# A Helical Minibinder Against a TfoX C-Terminal Domain

The target is a TfoX C-terminal domain-containing protein from Rhodobacterales, and the binder is a 63-residue minibinder. Every structure and outcome here reflects a prediction model's view of the interface rather than a laboratory measurement.

Target sequence: MPAGGTPVSSIRNLGPAFEQACVRAGIPDAETLRALGADAAYARLLAAGERPHFIAYYVLHMALQGRPWNDCKGAEKAALRRDFDAIKARQAPTPDAIPPDLSRFLRDIGLTR

Starting design: PSPAEKRMLAILSILQNFFEKKIAQGKKVTFDDMFIEKKKYDGLLSYKAWDEVDEVLEKYLDQ

A model of the two together, with the target as the first chain:
Amino acid sequence: MPAGGTPVSSIRNLGPAFEQACVRAGIPDAETLRALGADAAYARLLAAGERPHFIAYYVLHMALQGRPWNDCKGAEKAALRRDFDAIKARQAPTPDAIPPDLSRFLRDIGLTR
Amino acid sequence: PSPAEKRMLAILSILQNFFEKKIAQGKKVTFDDMFIEKKKYDGLLSYKAWDEVDEVLEKYLDQ
């Protein structure tokens, strides 16, 4: 199980760069990643220094289910957002938020809803 | 806009241009492509700013 495991990058939608982040976090192969599951693996990635990105979390979740990431929508995606926020909050306090008007600014220029 | 907002918009513009160029060349934008490219700017934006940027960028992600 340890050495010679299946590469993380062999999993659909996961590539070599994400694999290297996993290795740095102590997740050397696909077998270890699948045994951890998306939540534990993502928490380990954050603990190892990866910054939180929701896209990375839900792509990981879908990849481990053998599903294309485009299937992640609606209520499922909303639930994953809540799970991601919870994992993010557990890892470390965020000492600074961006200015409160940044979200408004993005909406003002038509980049978000 | 504030200096922090200008920085976020500049980074967003850079990333959008990069991914739009790949798409215009007939290439797919994979998750790994986004992972690599965003990491170049990771420390320049707060977590909340990245949430906003990611909402815009996910439309470029192809399977």

The starting design docks through its second and third helices. On helix 2, Phe31 rests against the target's Leu14, Phe18, Ile55, Ala56 and Val59, while Phe35 covers target Ala17, Phe18 and Ala21. Between them, the binder's Asp32 hydrogen-bonds to the target backbone at Ala17 and Phe18. The following loop meets target Arg51 and His53. On helix 3, Asp51 pairs with the target's Arg81 and Lys88, Asp54 with its His53, and Glu58 with its Lys77.

Each mutant carries swaps in the binder and is compared with the template, the best design so far. Swaps are carried forward only when a mutant becomes the template.

## L9F + D62E

Basically, L9F + D62E leaves predicted binding where it was. Position 9, on helix 1, has no persistent contact with either side chain. Near the binder's C-terminus, Asp62 only grazes target Trp69, whereas Glu62 hydrogen-bonds to it through the backbone. The pose shifts and binder Gln63 bonds to target Asn70, but these peripheral additions bring no evident benefit.

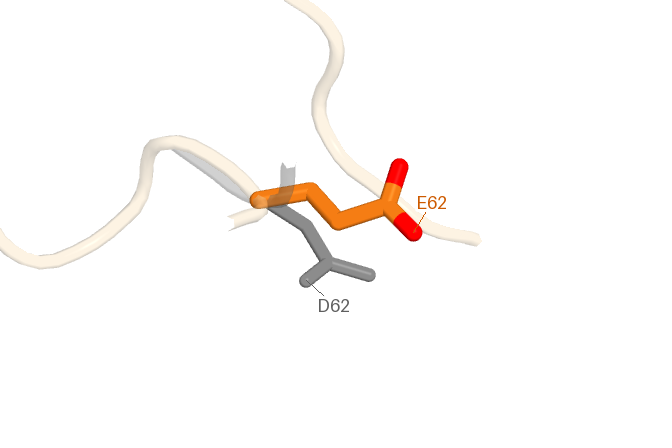
D62E, with the old binder laid onto the new pose, in colours used throughout the close-ups: old side chain gray, new orange and target residues blue, though none is close enough to appear here. Each close-up shows one of several predicted models, with close polar atoms joined by dashes; a bond that most other predictions lack is treated as absent in the text.

## K48H + D54K

Introduced into the binder, K48H + D54K gives a predicted affinity that is severely compromised. The mutant has no reliable docking pose. Both swaps lie on helix 3, where Lys48 had no lasting contact but Asp54 bonded to target His53 and touched Ile55. Reversing that charge near the target's Arg51 and His53 is the likelier cause.

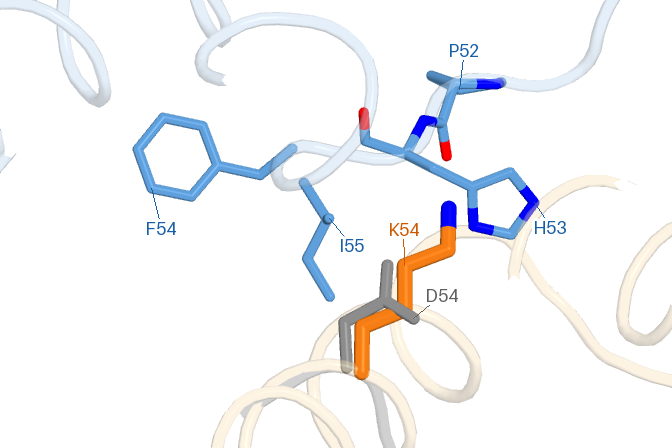
D54K laid onto the earlier design's pose, beside target Pro52, His53, Phe54 and Ile55.

## E5D + A49S

I'd call E5D + A49S neutral for predicted binding. Neither position, on helices 1 and 3 respectively, holds the target before or after. The binder's Asp54 slips off target Ile55 at no apparent cost.

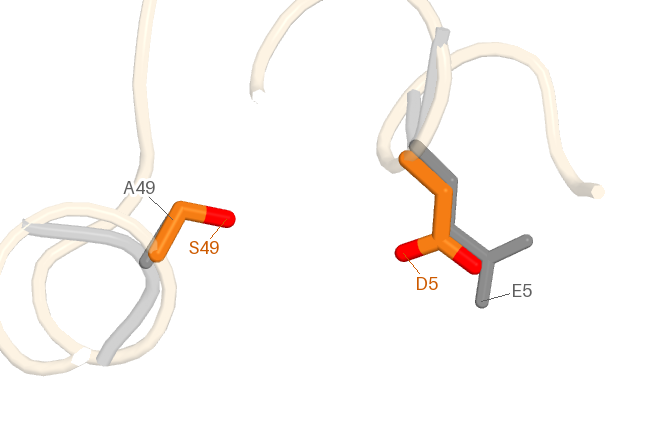
E5D and A49S, with the old binder laid onto the new pose and no target residue near enough to draw.

## A4E + E5D

Mutant A4E + E5D is annotated as affinity-preserving in the prediction. Both helix 1 positions stay clear of the target, so the extra negative charge has no partner there.

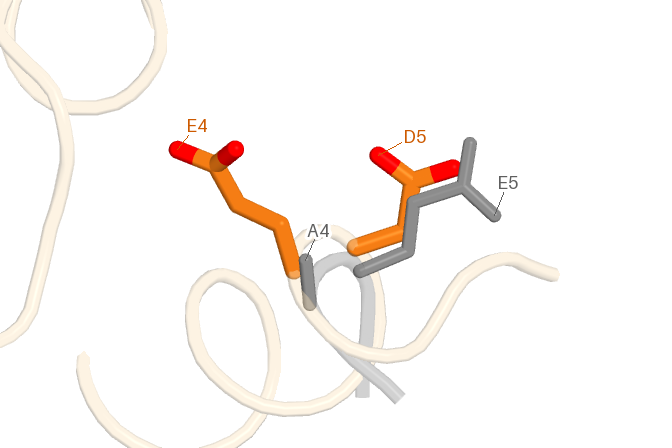
A4E and E5D, with the old binder laid onto the new pose and no target residue within drawing range.

## M8F + D32S

The binder bearing M8F + D32S is predicted to engage the target less tightly than the template does. Position 8 remains out of contact. Ser32 loses the aspartate's bonds to the target backbone and merely brushes Gly15 and Pro16. The pose shifts, drawing binder Phe35 off target Ala21 and bringing binder Tyr47 to target Pro93. Backbone NH groups at the start of a helix welcome a carboxylate, and a short, neutral serine is probably a poor substitute.

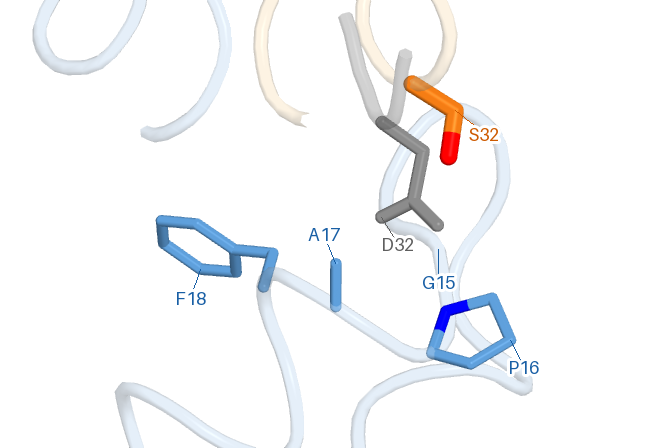
D32S beside target Gly15, Pro16, Ala17 and Phe18.

## L12K + V56R

Basically, L12K + V56R moves modelled binding neither up nor down. Hydrophobic residues on helices 1 and 3 become long, basic ones, but neither site engages the target in either form.

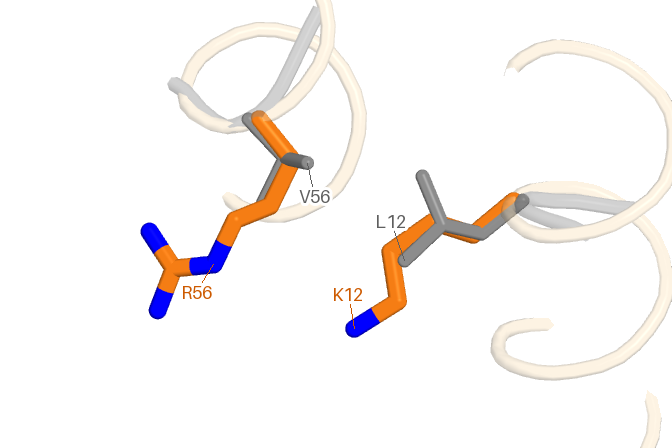
L12K and V56R, with the old binder laid onto the new pose and no target residue close enough to show.

## D42W + E52S

With D42W + E52S introduced, the computed affinity is compromised. In the binder's loop, Asp42 hydrogen-bonded to target His53 and, through the backbone, to Arg51; Trp42 only leans on them. Position 52 has no contact either way. As the pose shifts, binder Leu45 loses its bond to Arg51, and binder Trp50 and Asp54 release His53, although Lys38 now bonds to it. The bulky indole appears to disrupt a polar network.

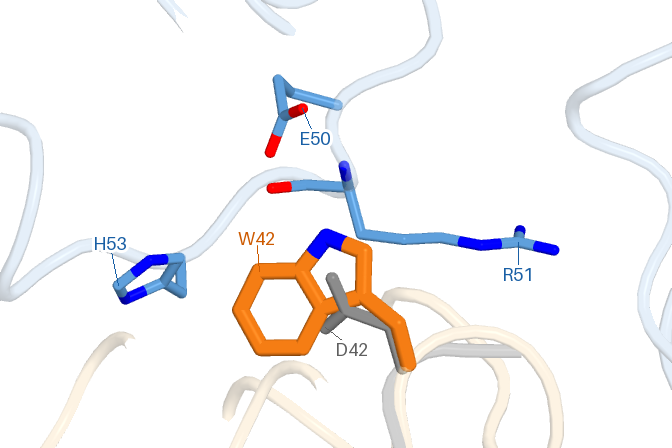
D42W near target Glu50, Arg51 and His53, with the old binder laid onto the new pose.

## A49Y + L61W

I'd call A49Y + L61W a loser for predicted binding. Position 49 still makes no contact. Leu61, just past helix 3, lay against target Trp69, and Trp61 reaches Ile55 too. Binder Arg7 gains target Leu102, but binder Phe31 loses Ile55, suggesting that the larger ring competes with an existing contact.

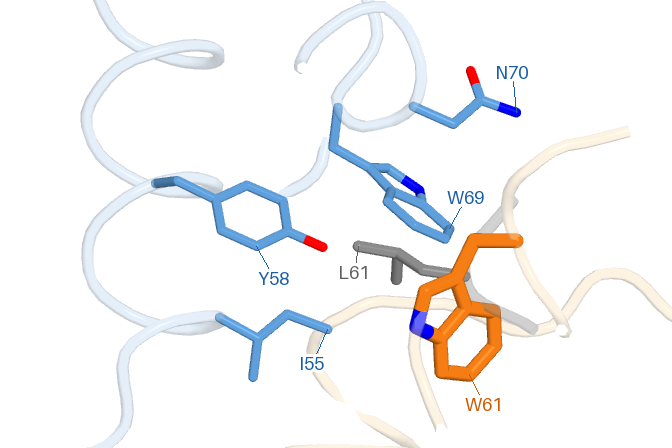
L61W among target Ile55, Tyr58, Trp69 and Asn70, with the old binder laid onto the new pose.

## D32E + Y47N

Mutant D32E + Y47N is annotated as affinity-enhancing in the prediction and becomes the template. Glu32 keeps the bonds to the target backbone at Ala17 and Phe18, adds Gly15, and lies against Pro16. Its extra methylene plausibly lets the carboxylate cap that helix more fully. On helix 3, Tyr47 rested on target Arg51, Pro52 and Thr94; the smaller Asn47 retains Pro52 and hydrogen-bonds to Arg51. Either swap, or both, could account for the gain.

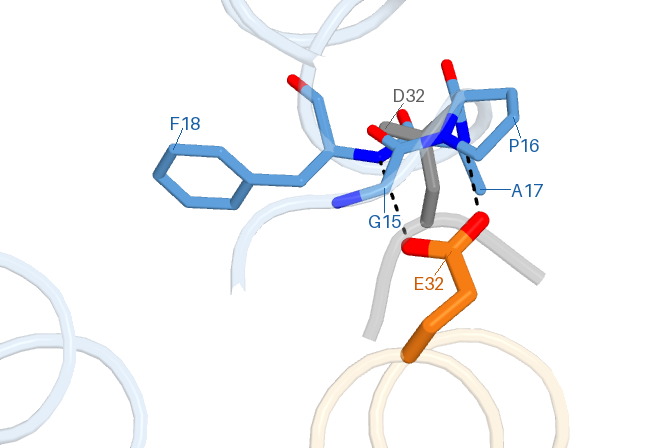
D32E beside target Gly15, Pro16, Ala17 and Phe18.

## E32Y + Q63I

The binder bearing E32Y + Q63I is expected to engage the target far less tightly than the template does. No dependable pose emerges. Tyrosine removes the carboxylate that bonded to the target backbone, and isoleucine removes the terminal glutamine that bonded to target Asn70. Given the earlier serine mutant, the loss of the acid is the stronger suspect.

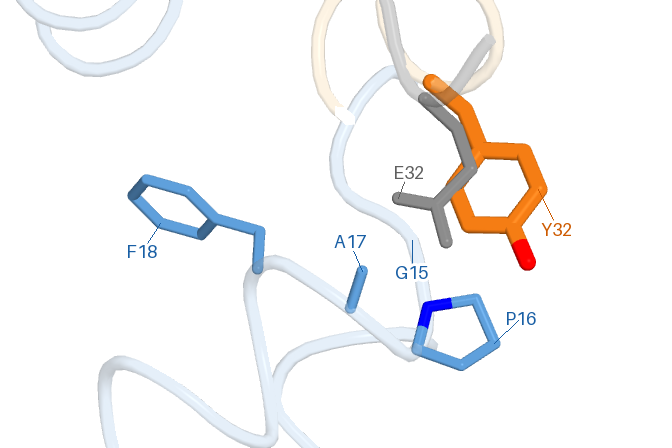
E32Y with target Gly15, Pro16, Ala17 and Phe18.

## F31A + D62E

Basically, F31A + D62E pushes predicted binding downward. Of the hydrophobic patch that Phe31 covered, Ala31 touches only target Val59. Glu62 bonds to target Trp69, as Asp62 does in this template, and also rests on it. Since D62E was tolerated earlier, the missing phenyl ring probably explains the decline.

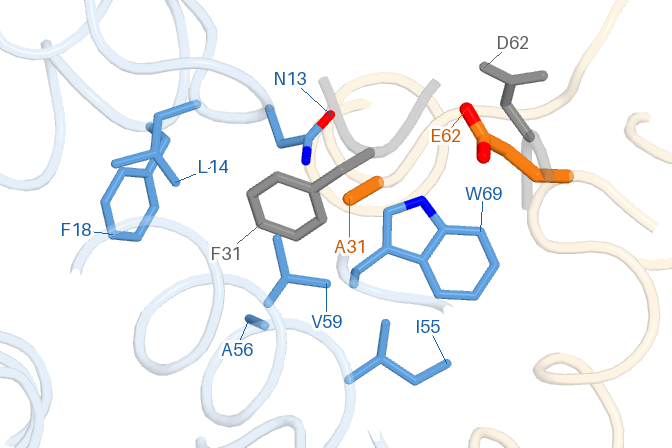
F31A and D62E with target residues including Leu14, Phe18, Ile55, Val59 and Trp69.

## D54V + L61V

Introduced into the template, D54V + L61V gives a modelled affinity that is badly compromised. Val54 still touches target Ile55, but its side chain cannot hydrogen-bond to His53. Val61 keeps target Trp69 with a shorter reach. Binder Glu58 comes off target Tyr58, while binder Met34 gains Ile55. Losing the acid at 54 may matter most, though the shortened leucine could contribute.

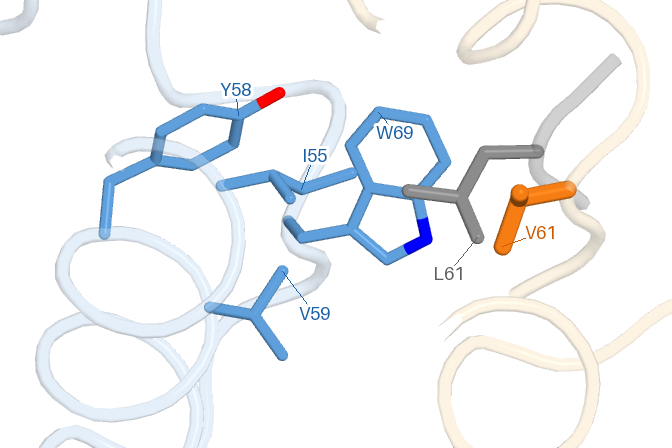
L61V among target Ile55, Tyr58, Val59 and Trp69.

## F35Y + D54E

I'd call F35Y + D54E neutral for computed binding. Tyr35 stays on target Ala17 and Phe18, trading Ala21 for a hydrogen bond to Glu50. Glu54 preserves the bond to target His53 and adds bonds to the target backbone at Phe54 and Ile55. Keeping a ring at 35 and an acid at 54 seems sufficient, and the extra bonds yield no net gain.

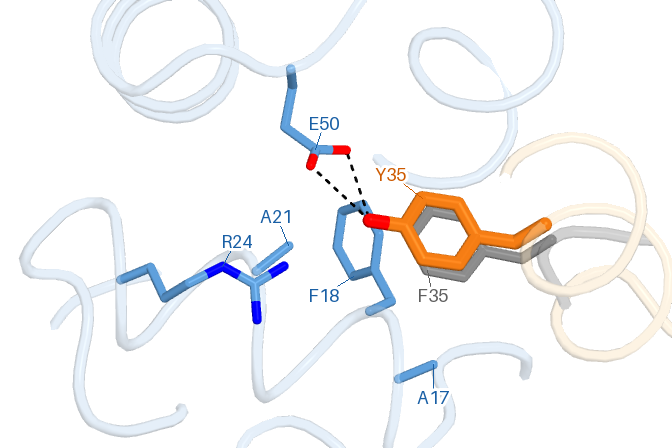
F35Y near target Ala17, Phe18, Ala21, Arg24 and Glu50.

## F31Y + N47Y

Mutant F31Y + N47Y is annotated as strongly affinity-lowering in the prediction. Tyr31 keeps target Ile55, Ala56 and Val59 but loses Leu14 and Phe18, perhaps because a hydroxyl fits poorly in this nonpolar site. The restored Tyr47 lies on target Arg51 and Pro52, giving up the hydrogen bond to Arg51 and making a backbone bond with Asp96. Binder Phe35 also leaves target Ala21, and binder Asp54 loses its bond to His53. Both swaps may contribute.

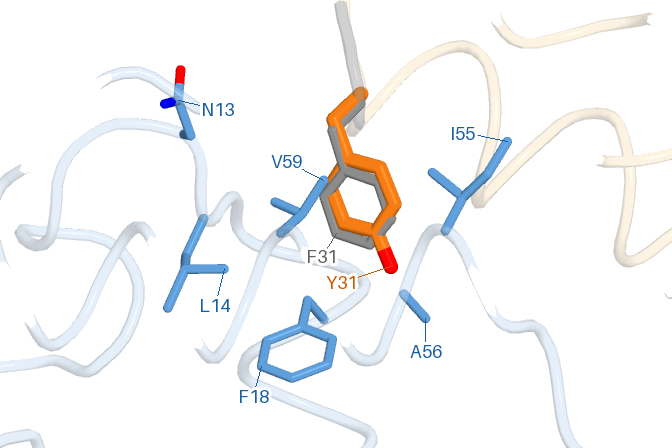
F31Y with target Asn13, Leu14, Phe18, Ile55, Ala56 and Val59.

## R7F + F31L

The binder bearing R7F + F31L is predicted to hold the target much less tightly than the template does. Arg7 had no stable contact, whereas Phe7 reaches from helix 1 to target Pro99, Pro100, Leu102 and Phe105. Leu31, however, retains only target Val59, and binder Leu45 loses its backbone bond to Arg51. Hydrophobicity alone appears insufficient at 31, although the contacts do not explain why this mutant suffers a larger drop than the alanine one.

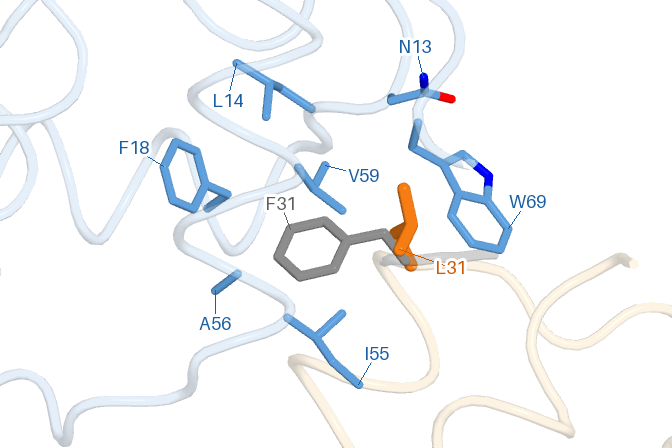
F31L with target residues including Leu14, Phe18, Ile55, Ala56 and Val59.

## E58W + Q63V

Basically, E58W + Q63V lowers expected binding. Binder Glu58 formed a salt bridge with target Lys77 and a hydrogen bond with target Tyr58. Trp58 spreads over the target's Phe54, Ile55, Tyr58, Trp69 and Lys77 but makes neither polar link. Val63 likewise exchanges a bond to target Asn70 for contact with Trp69. Broader nonpolar contact apparently fails to replace these specific pairings.

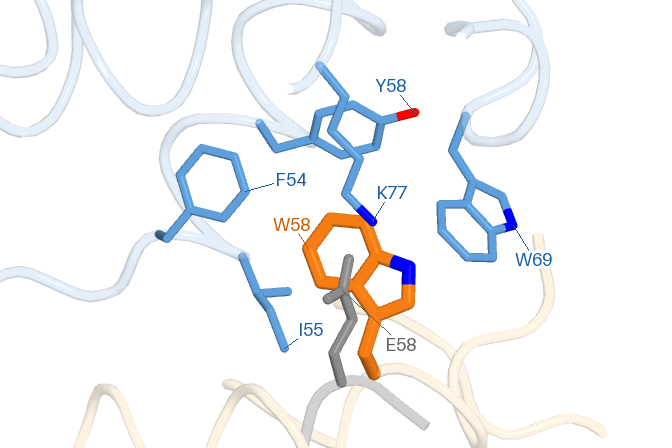
E58W among target Phe54, Ile55, Tyr58, Trp69 and Lys77.

## L44Y + L61W

Once L44Y + L61W is introduced, predicted affinity is compromised. In the loop, Leu44 touched target Phe105; Tyr44 adds Pro100 and bonds to Asp108. Trp61 extends from target Trp69 to Ile55 and bonds to Tyr58, while binder Glu58 loses its hold on the latter two. New contacts from binder Lys6 to target Leu102 and binder Asp62 to target Lys77 do not compensate. Again, tryptophan at 61 seems to displace a neighbour.

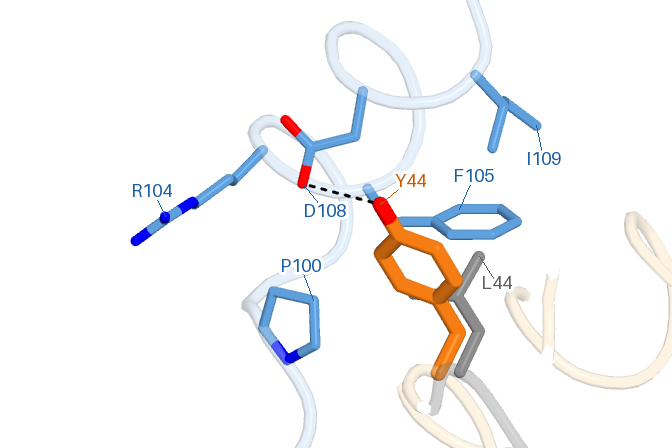
L44Y near target Pro100, Arg104, Phe105, Asp108 and Ile109.

## Q16E + K38T

I'd call Q16E + K38T a winner for predicted binding, and it becomes the template. Position 16, on helix 1, makes no contact in either form. On helix 2, Lys38 lay against target His53, whereas Thr38 hydrogen-bonds to Arg51. The binder regroups around that arginine: Asp42 exchanges its earlier contacts with Arg51 and His53 for a salt bridge to Arg51, Asp54 forms another, and Trp50 rests against it. Removing a nearby positive charge plausibly favors this arrangement, though a contribution from Glu16 cannot be excluded.

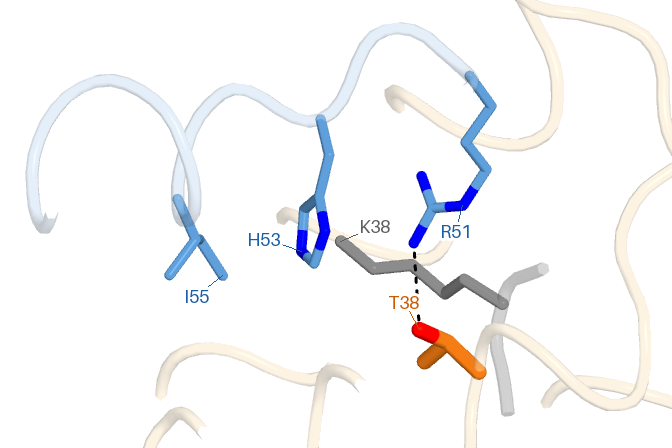
K38T beside target Arg51, His53 and Ile55.

## G43Y + V56A

Mutant G43Y + V56A is annotated as affinity-lowering in the prediction. Position 56 remains away from the target. Loop residue Gly43 had no contact, but Tyr43 bonds to the backbone of target Gly49 and leans on Arg51. That arginine loses the binder's Thr38 bond, Asp42 salt bridge and Trp50 contact, with Asp42 reverting to backbone bonding and packing. Although binder Phe31 regains target Leu14, the disrupted network probably outweighs it.

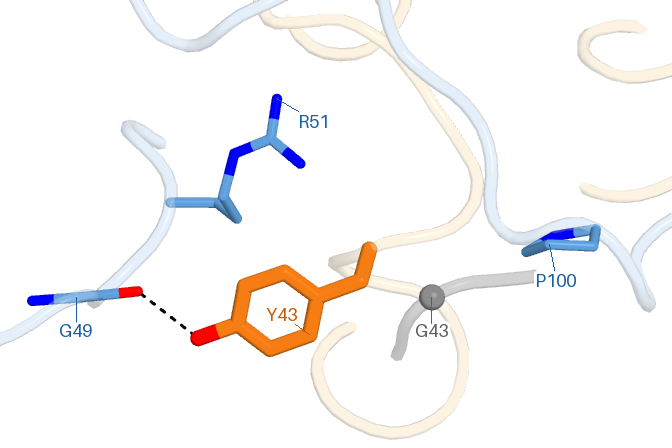
G43Y near target Gly49, Arg51 and Pro100.

## The final design

The best design carries Q16E + D32E + K38T + Y47N. Its interface is modelled with confidence, and its predicted binding is far better than that of the starting design.

Final sequence: PSPAEKRMLAILSILENFFEKKIAQGKKVTFEDMFIETKKYDGLLSNKAWDEVDEVLEKYLDQ

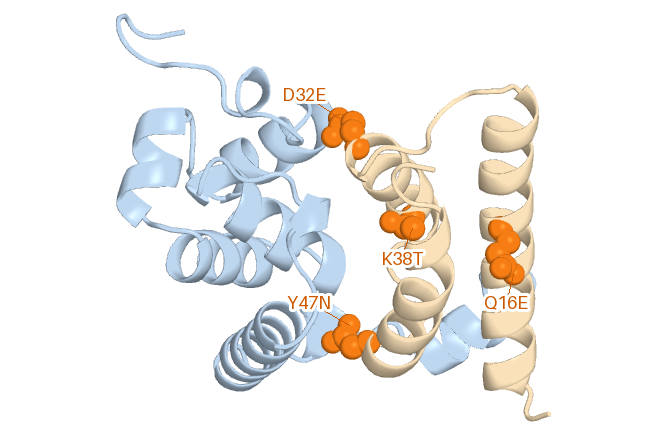
The whole final complex, with the target pale blue, the binder pale orange and side chains that differ from the start as orange spheres.

## What the target wants

The predictions favor phenylalanine at binder position 31, against target Phe18, Ile55, Ala56 and Val59; mutants with alanine, leucine or tyrosine there all fare worse. Position 35 accepts phenylalanine or tyrosine. Position 32 calls for a carboxylate facing the target backbone at Gly15, Ala17 and Phe18, with glutamate in the best design.

Around target Arg51 and His53, the preferred binder offers Thr38, Asp42, Trp50 and an acid at 54, with Asn47 on target Pro52. Further acids meet the target's basic residues: Asp51, never varied, pairs with Arg81 and Lys88, and Glu58 with Lys77. Leucine suits position 61, beside target Ile55 and Trp69. Because the swaps come in pairs, these individual preferences remain inferences.

The predictions disfavor removing the acids at 32, 42, 54 or 58, placing bulky rings at 42, 43, 58 or 61, and shortening Leu61. Swaps confined to positions away from the interface change little. Added contact area is no dependable guide, especially when it displaces the phenylalanine anchor or the polar network around the target's Arg51.